# Mutating a minibinder against a Robiginitalea FAS1 protein

The starting design is a 67-residue minibinder that rests an N-terminal loop and two helices against its target, a FAS1 domain-containing protein from Robiginitalea.

Target sequence: MLLLAALFFQVPDMCAQRHSGMGQQVPITRLGLSPDQYPTLLTAVAATDLMEILENGAFTIFAPSDEAFHRLDPDRVRDWLKPENKKVLKSLVGYHIVAGELSASKILRALSRGKGTTRFTTLQGEDLIATLEGSDIYLTDCSGNRARITCADLGSERLVFHEIDRVVLPAPL

Starting binder: DQMKINKKVLEDLFEDAIENGKDLIFKFVVRLLYKNFGKDAVREFYEKFKNNPKFEKYKDFIEKYLQ

Predicted structure:
């Protein structure tokens, strides 16, 4: 006979615990993200010349989780990281970046001015379209794919990060 | 899934949505207010704006969060 003890866990706020900022327990990258939590994104950024740009200005990054990358064909992600695909990788990474500090409050004020929709021009040059559904903000890419903001207002001094649940894709080059 | 927005910002958006008939924004703000600050915060906003004639069309929706 198995005796089951009822374990009462308070489920931690996974967003706050995962993204507590610059903690003493977790190494922080040059961008102010934990490499354990965003290894694919950080590898992609580091493989481009965008790292220096991001370190020298104010930017907002829509950061796909590693789970978001895992929703893609694994061969596609590997192909992006090949040295011969550096131009494509830079376009992809730049499509996740908007100039300036775009906090969640600023996104919501822009959505209010647009009566439920607004556009953000990325460093890559094409737009992401932000919309509301339920209690969530969605970003729509050039092909109509939608990513949901799952954790907002992460990051360090000049960089604002918003975690998204899917990779957004620019138009094919 | 966490979007923590300052309560004063939510109040500004709530008021603007009522005054300008932004139904989608109103519903979003009520949902986010409840999620982040709970029923008591929704009641605070309800009581503050309940006598505004433009709020009447929204009362059925927001009252669901006060039950």
């Amino acid at each position: 006979m198995l005796l089951l003890a009822a374990l009462f866990f308070q489920v931690p706020d996974m967003c706050a615990q995962r993204h507590s900022g610059m903690g003493q327990q977790v190494p922080i990258t040059r961008l102010g993200l934990s490499p354990d939590q965003y290894p694919t994104l950080l590898t992609a950024v580091a493989a481009t010349d965008l790292m220096e740009i991001l370190e020298n200005g104010a930017f907002t990054i829509f950061a796909p989780s590693d789970e978001a990358f895992h929703r893609l064909d694994p061969d596609r992600v590997r192909d992006w990281l090949k040295p011969e695909n550096k131009k494509v990788l830079k376009s992809l990474v730049g499509y996740h970046i908007v100039a300036g500090e775009l906090s969640a409050s600023k996104i919501l004020r822009a959505l209010s001015r647009g009566k439920g929709t607004t556009r953000f021009t990325t460093l890559q040059g094409e737009d992401l379209i932000a919309t509301l559904e339920g209690s969530d903000i969605y970003l729509t890419d050039c092909s109509g794919n939608r990513a949901r903001i799952t954790c907002a207002d992460l990051g360090s001094e000049r960089l604002v990060f918003h975690e998204i649940d899917r990779v957004v894709l620019p138009a094919p080059l | 899934d966490q979007m923590k927005i300052n309560k004063k910002v939510l109040e500004d958006l709530f008021e603007d949505a009522i005054e300008n008939g932004k139904d989608l924004i109103f519903k979003f703000v009520v949902r986010l207010l409840y999620k982040n600050f709970g029923k008591d915060a929704v009641r605070e906003f309800y009581e503050k704006f309940k006598n505004n004639p433009k709020f009447e069309k929204y009362k059925d929706f927001i009252e669901k969060y006060l039950q």

The binder's loop runs along target residues R148 to A152. Helix 1 meets the target helix bearing S105, L108, R109 and S112, while helix 2 places F28 in a patch around target L108, L132 and I137.

All structures and binding outcomes here are computed, and none has been checked by experiment. Each variant is built from and compared with the best design so far, called the parent sequence.

## 1. R31F

Binder R31, in helix 2, lies against target G134 and hydrogen-bonds to its backbone. R31F gives a far worse predicted binder. No reliable pose emerges, but phenylalanine cannot donate that hydrogen bond, which may explain the loss.

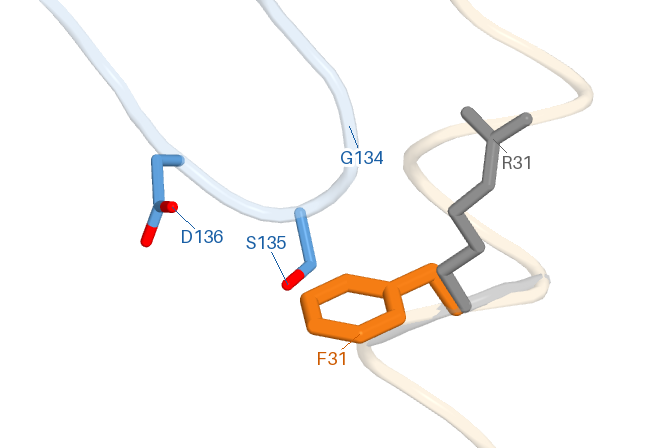
R31F overlaid on the parent pose near target G134, S135 and D136, with the old side chain gray, the new one orange and target residues blue. Here and below, any dashes link polar atoms that lie close in one sampled model; only those that persist from model to model count as bonds in the text.

## 2. L13F and K35A

Binder L13, in helix 1, contacts target L108 and R109, while K35, in helix 2, grazes target S135. The binder with L13F and K35A is expected to bind far less avidly than the parent sequence. Its placement is uncertain. The larger ring may crowd the target helix, though the two mutations' effects cannot be separated.

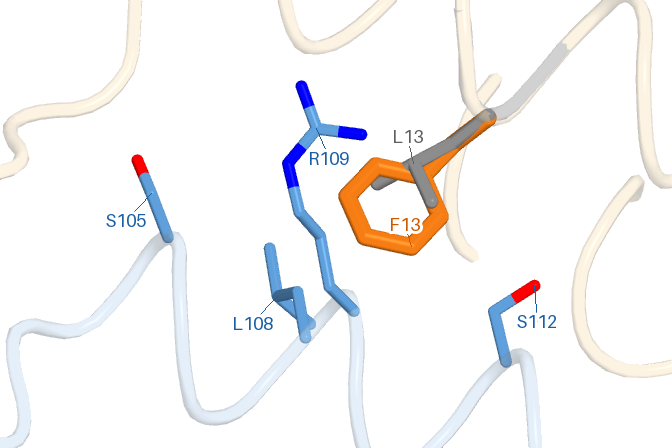
L13F overlaid on the parent pose beside target S105, L108, R109 and S112.

## 3. D16G

Binder D16, in helix 1, hydrogen-bonds to target S112. The D16G mutation severely compromises predicted affinity. The complex cannot be modelled with confidence. Glycine removes the polar side chain and tends to destabilize helices, and either effect could matter.

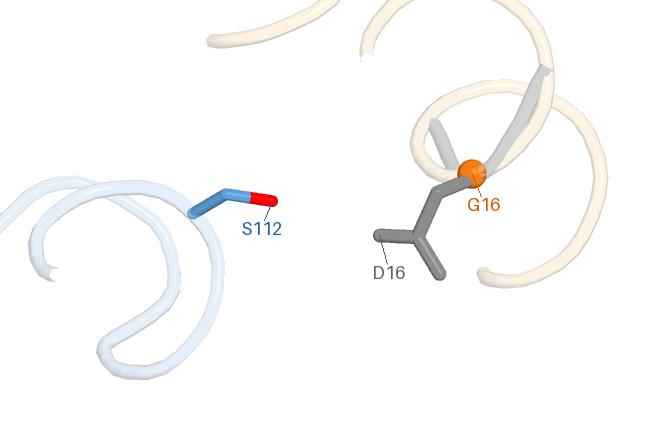
D16G overlaid on the parent pose beside target S112.

## 4. V9Y

Binder V9, in helix 1, rests against target S105. If you make V9Y, predicted binding goes down sharply. No dependable arrangement is found, perhaps because tyrosine is too large for the space between the helices.

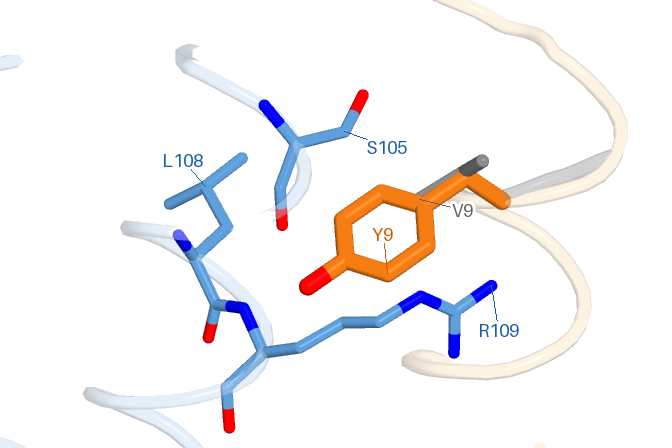
V9Y overlaid on the parent pose near target S105, L108 and R109.

## 5. K22R

Binder K22, in the loop between the helices, hydrogen-bonds to the backbone and side chain of target S112. In mutant K22R, predicted binding is greatly diminished. Those bonds disappear, the binder shifts, and the arginine sits near target R109. Repulsion between the positive charges is a likely cause.

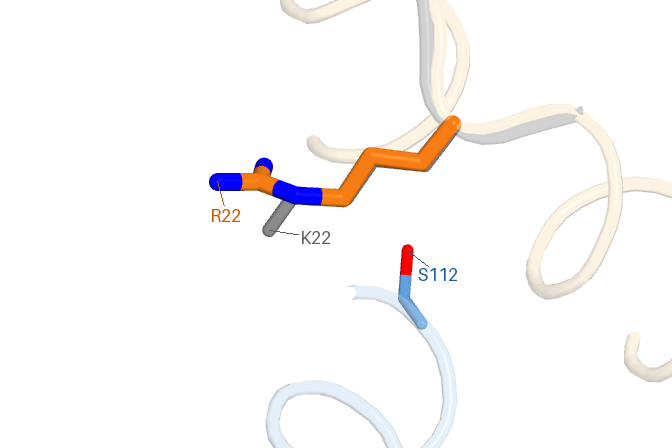
K22R near target S112, with the parent overlaid on the new pose.

## 6. D1Q

At the binder's N-terminus, D1 forms a salt bridge with target R148. The D1Q variant's modelled grip is about as tight as before. Glutamine only brushes target C15, suggesting that the lost bridge contributes little, as is common at a mobile chain end. The mutation is not kept.

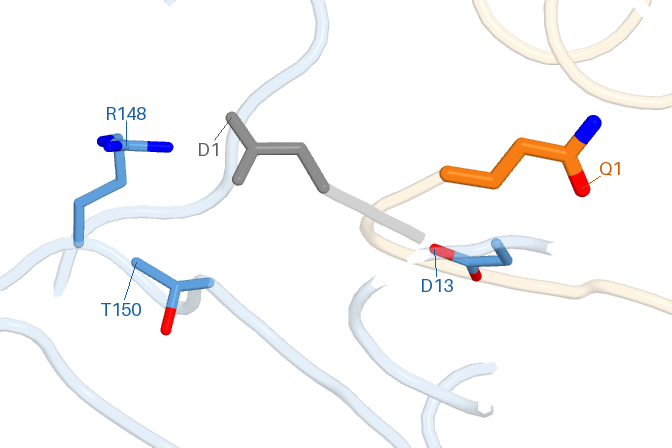
D1Q with target D13, R148 and T150.

## 7. V9L and F28T

Binder V9 touches target S105, and binder F28 nestles among target L108, L132, S135, D136 and I137. V9L with F28T gives a much worse predicted binder. There is no trustworthy pose to inspect. Threonine probably cannot fill the ring's place, although the larger leucine may also contribute.

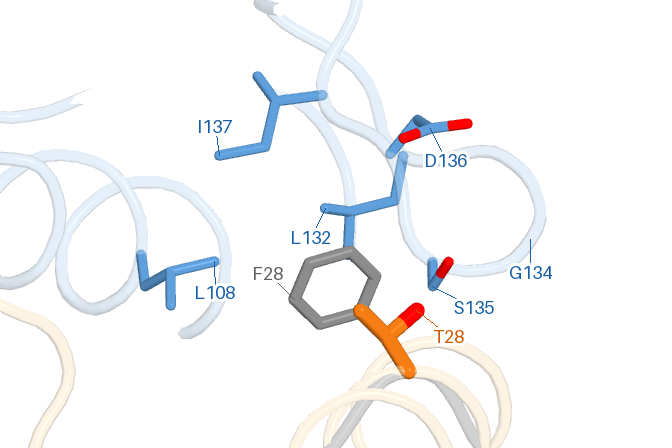
F28T overlaid on the parent pose among target L108, L132, G134, S135, D136 and I137.

## 8. V9A

This mutation shortens binder V9 where it meets target S105. The binder with V9A is predicted to bind much less avidly than the parent sequence. Alanine only skims target S105 and R109, and helix 2 loses contacts from L24 to target L132 and from F28 to target I137, along with R31's hydrogen bond. Since tyrosine also fares badly, valine's size seems to suit this spot.

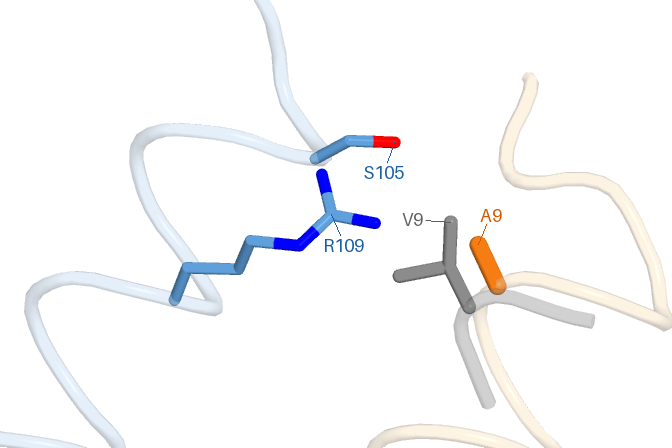
V9A beside target S105 and R109.

## 9. D1N and R31F

Binder D1 pairs with target R148, and binder R31 bonds to the backbone of target G134. Together, D1N and R31F strongly compromise computed affinity. Neither new residue holds a lasting contact, and the pose moves. R31F is the likelier cause, given its effect alone.

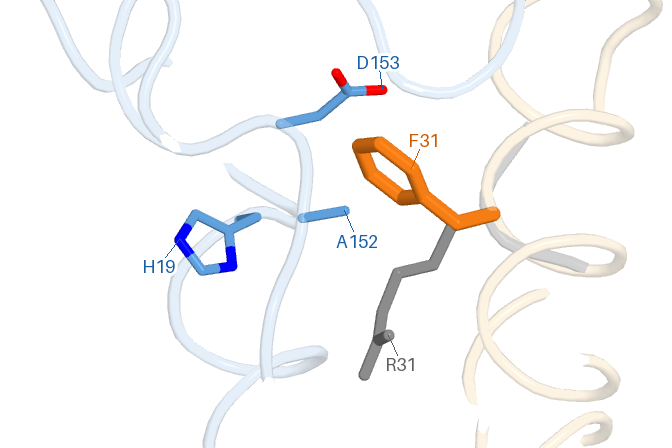
R31F with target H19, A152 and D153, the parent overlaid on the new pose.

## 10. K22M

Binder K22 donates hydrogen bonds to target S112. If you make K22M, predicted binding goes up. Methionine touches target R109 and S112 only lightly, and the binder settles differently: K4 replaces Q2 in backbone bonding to target T150 and also meets target C15, while binder I5 leaves target A104 and L108.

Considered alongside K22R, this suggests that removing positive charge near target R109 outweighs the lost hydrogen bonds. The variant becomes the parent sequence.

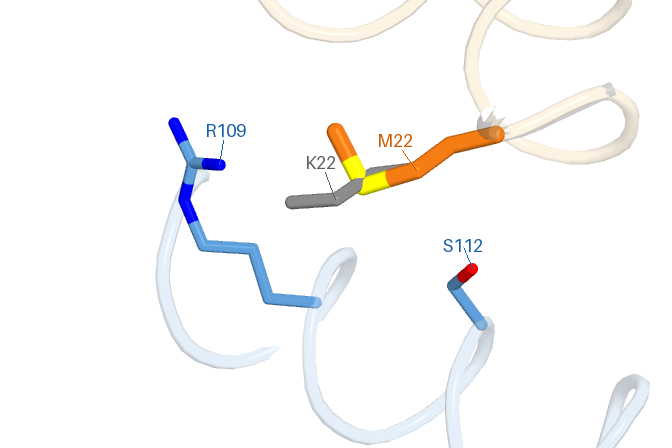
K22M near target R109 and S112, with the previous parent overlaid on the new pose.

## 11. K35E

In the new parent sequence, binder K35 hydrogen-bonds to target S135. In mutant K35E, modelled binding is sharply diminished. Glutamate keeps the bond, but binder L32 loses contact with target S135, and binder I25 with target R109. The local contact does not explain so large a drop, though a negative charge may be unwelcome around target D136.

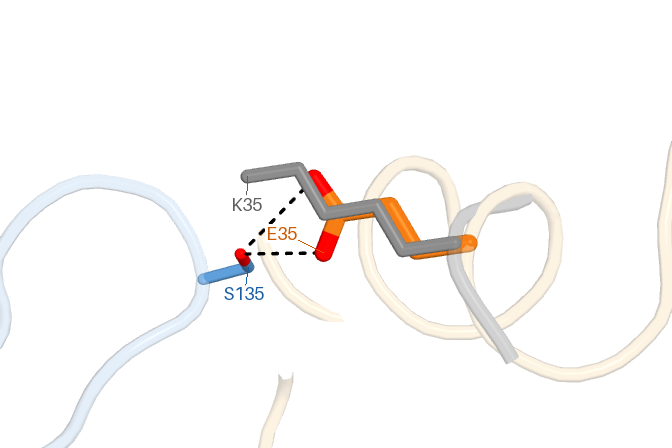
K35E beside target S135.

## 12. D16E and I25V

Binder D16 now forms a salt bridge with target R109, while I25, in helix 2, contacts target L108, R109 and S112. With D16E and I25V, the predicted grip is tighter than before. Glutamate keeps the bridge and also lies against target R109, and valine retains only the L108 contact. Binder M22 now rests on target R109, and binder K4 reaches target M14.

The longer acid may fit the arginine better, but neither mutation is tested alone. Both join K22M in the parent sequence.

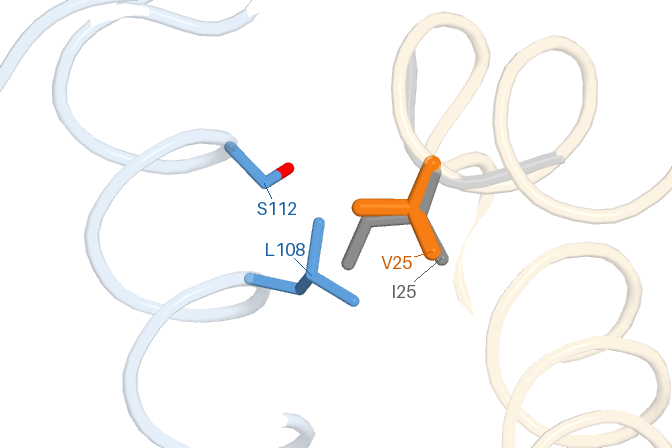
I25V near target L108 and S112, with the previous parent overlaid on the new pose.

## 13. D1Y and E16Q

Binder D1 bonds through its backbone to target R148, and binder E16 pairs with target R109. D1Y with E16Q gives a far worse predicted binder. The pose shifts, tyrosine leans on target R148 and T150, and glutamine hydrogen-bonds to R109. Losing the charge pair is a plausible cause, though the tyrosine may share the blame.

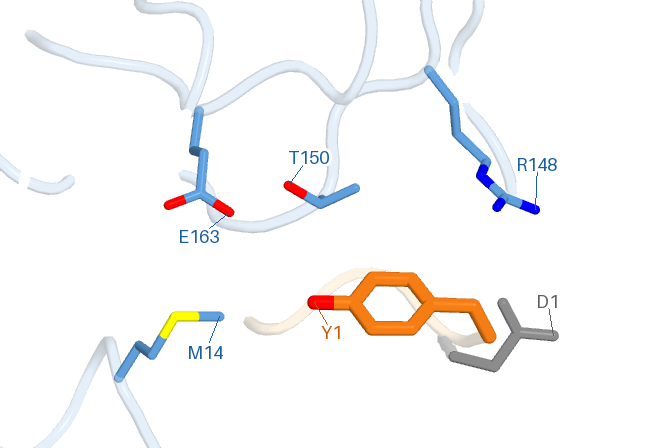
D1Y with target M14, R148, T150 and E163.

## 14. M3I and E16Q

Binder M3, in the N-terminal loop, contacts target I137 and I149, while binder E16 holds its salt bridge. The binder with M3I and E16Q is expected to bind far less avidly than the parent sequence. Isoleucine reaches only target I149, and glutamine again offers just a hydrogen bond to target R109. The recurrence of E16Q points toward the charge, but isoleucine's shorter reach could matter too.

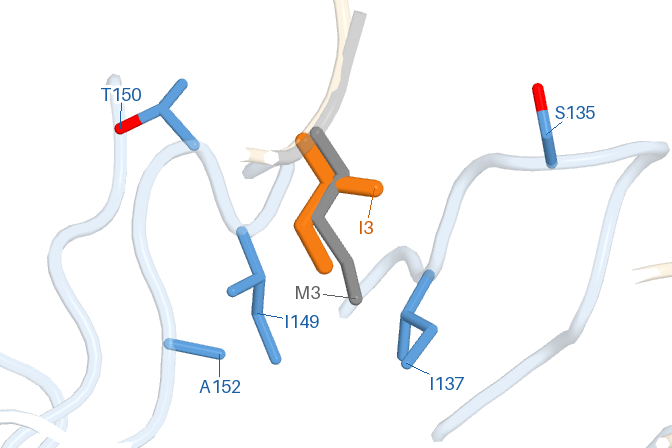
M3I among target S135, I137, I149, T150 and A152.

## 15. L13G

Binder L13 now sits against target S105. The L13G mutation heavily compromises predicted affinity. Glycine makes no persistent contact, and binder M22 slips from target R109 to S112. Lost packing and a less stable helix 1 are both plausible reasons.

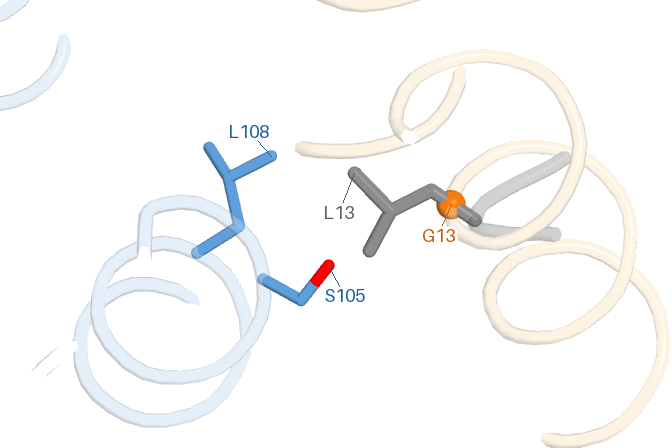
L13G near target S105 and L108.

## 16. D1S and Q2F

Binder D1 makes its backbone bond to target R148, and binder Q2 grazes target R148 and T150. With D1S and Q2F, the computed grip is about the same as before. Serine hydrogen-bonds to R148, phenylalanine remains peripheral, and binder R31 regains its bond to target G134 as binder K4 leaves target M14. These terminal side chains appear to matter little, and neither mutation is kept.

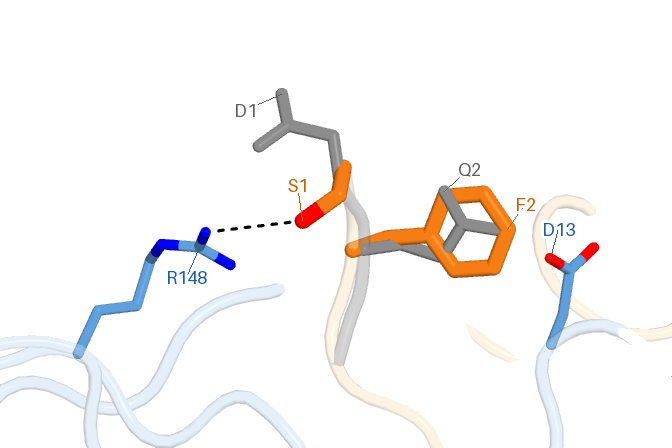
D1S and Q2F near target D13 and R148.

## What this target wants from a binder

The best design is variant 12, carrying D16E, K22M and I25V. It is predicted to bind far better than the start, with a confidently modelled interface.

Final binder: DQMKINKKVLEDLFEEAIENGMDLVFKFVVRLLYKNFGKDAVREFYEKFKNNPKFEKYKDFIEKYLQ

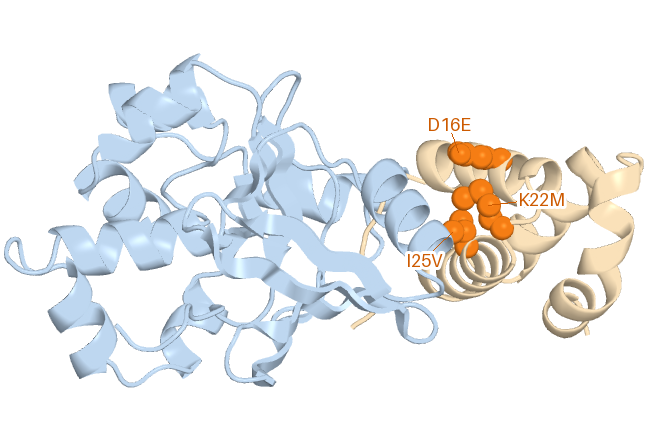
The final complex, with the target pale blue, the binder pale orange, and the D16E, K22M and I25V side chains as orange spheres.

Around target R109, the predictions favor an acid at binder position 16 and an uncharged methionine at 22. They favor hydrophobic packing from binder F28 against target L108, L132 and I137, from M3 against target I137 and I149, and from V25 against target L108, although none of these three positions is varied alone. Helix 1 does best with leucine at 13 and, at least in the starting pose, valine at 9.

Beside target G134 and S135, the predictions favor keeping the binder's basic R31 and K35. Binder K4 pairs its backbone with target T150 and A152, while positions 1 and 2 tolerate some variation. The changes to avoid in the binder are glycine at 13 or 16, a much larger or smaller residue at 9, positive charge at 22, phenylalanine at 31 and glutamate at 35.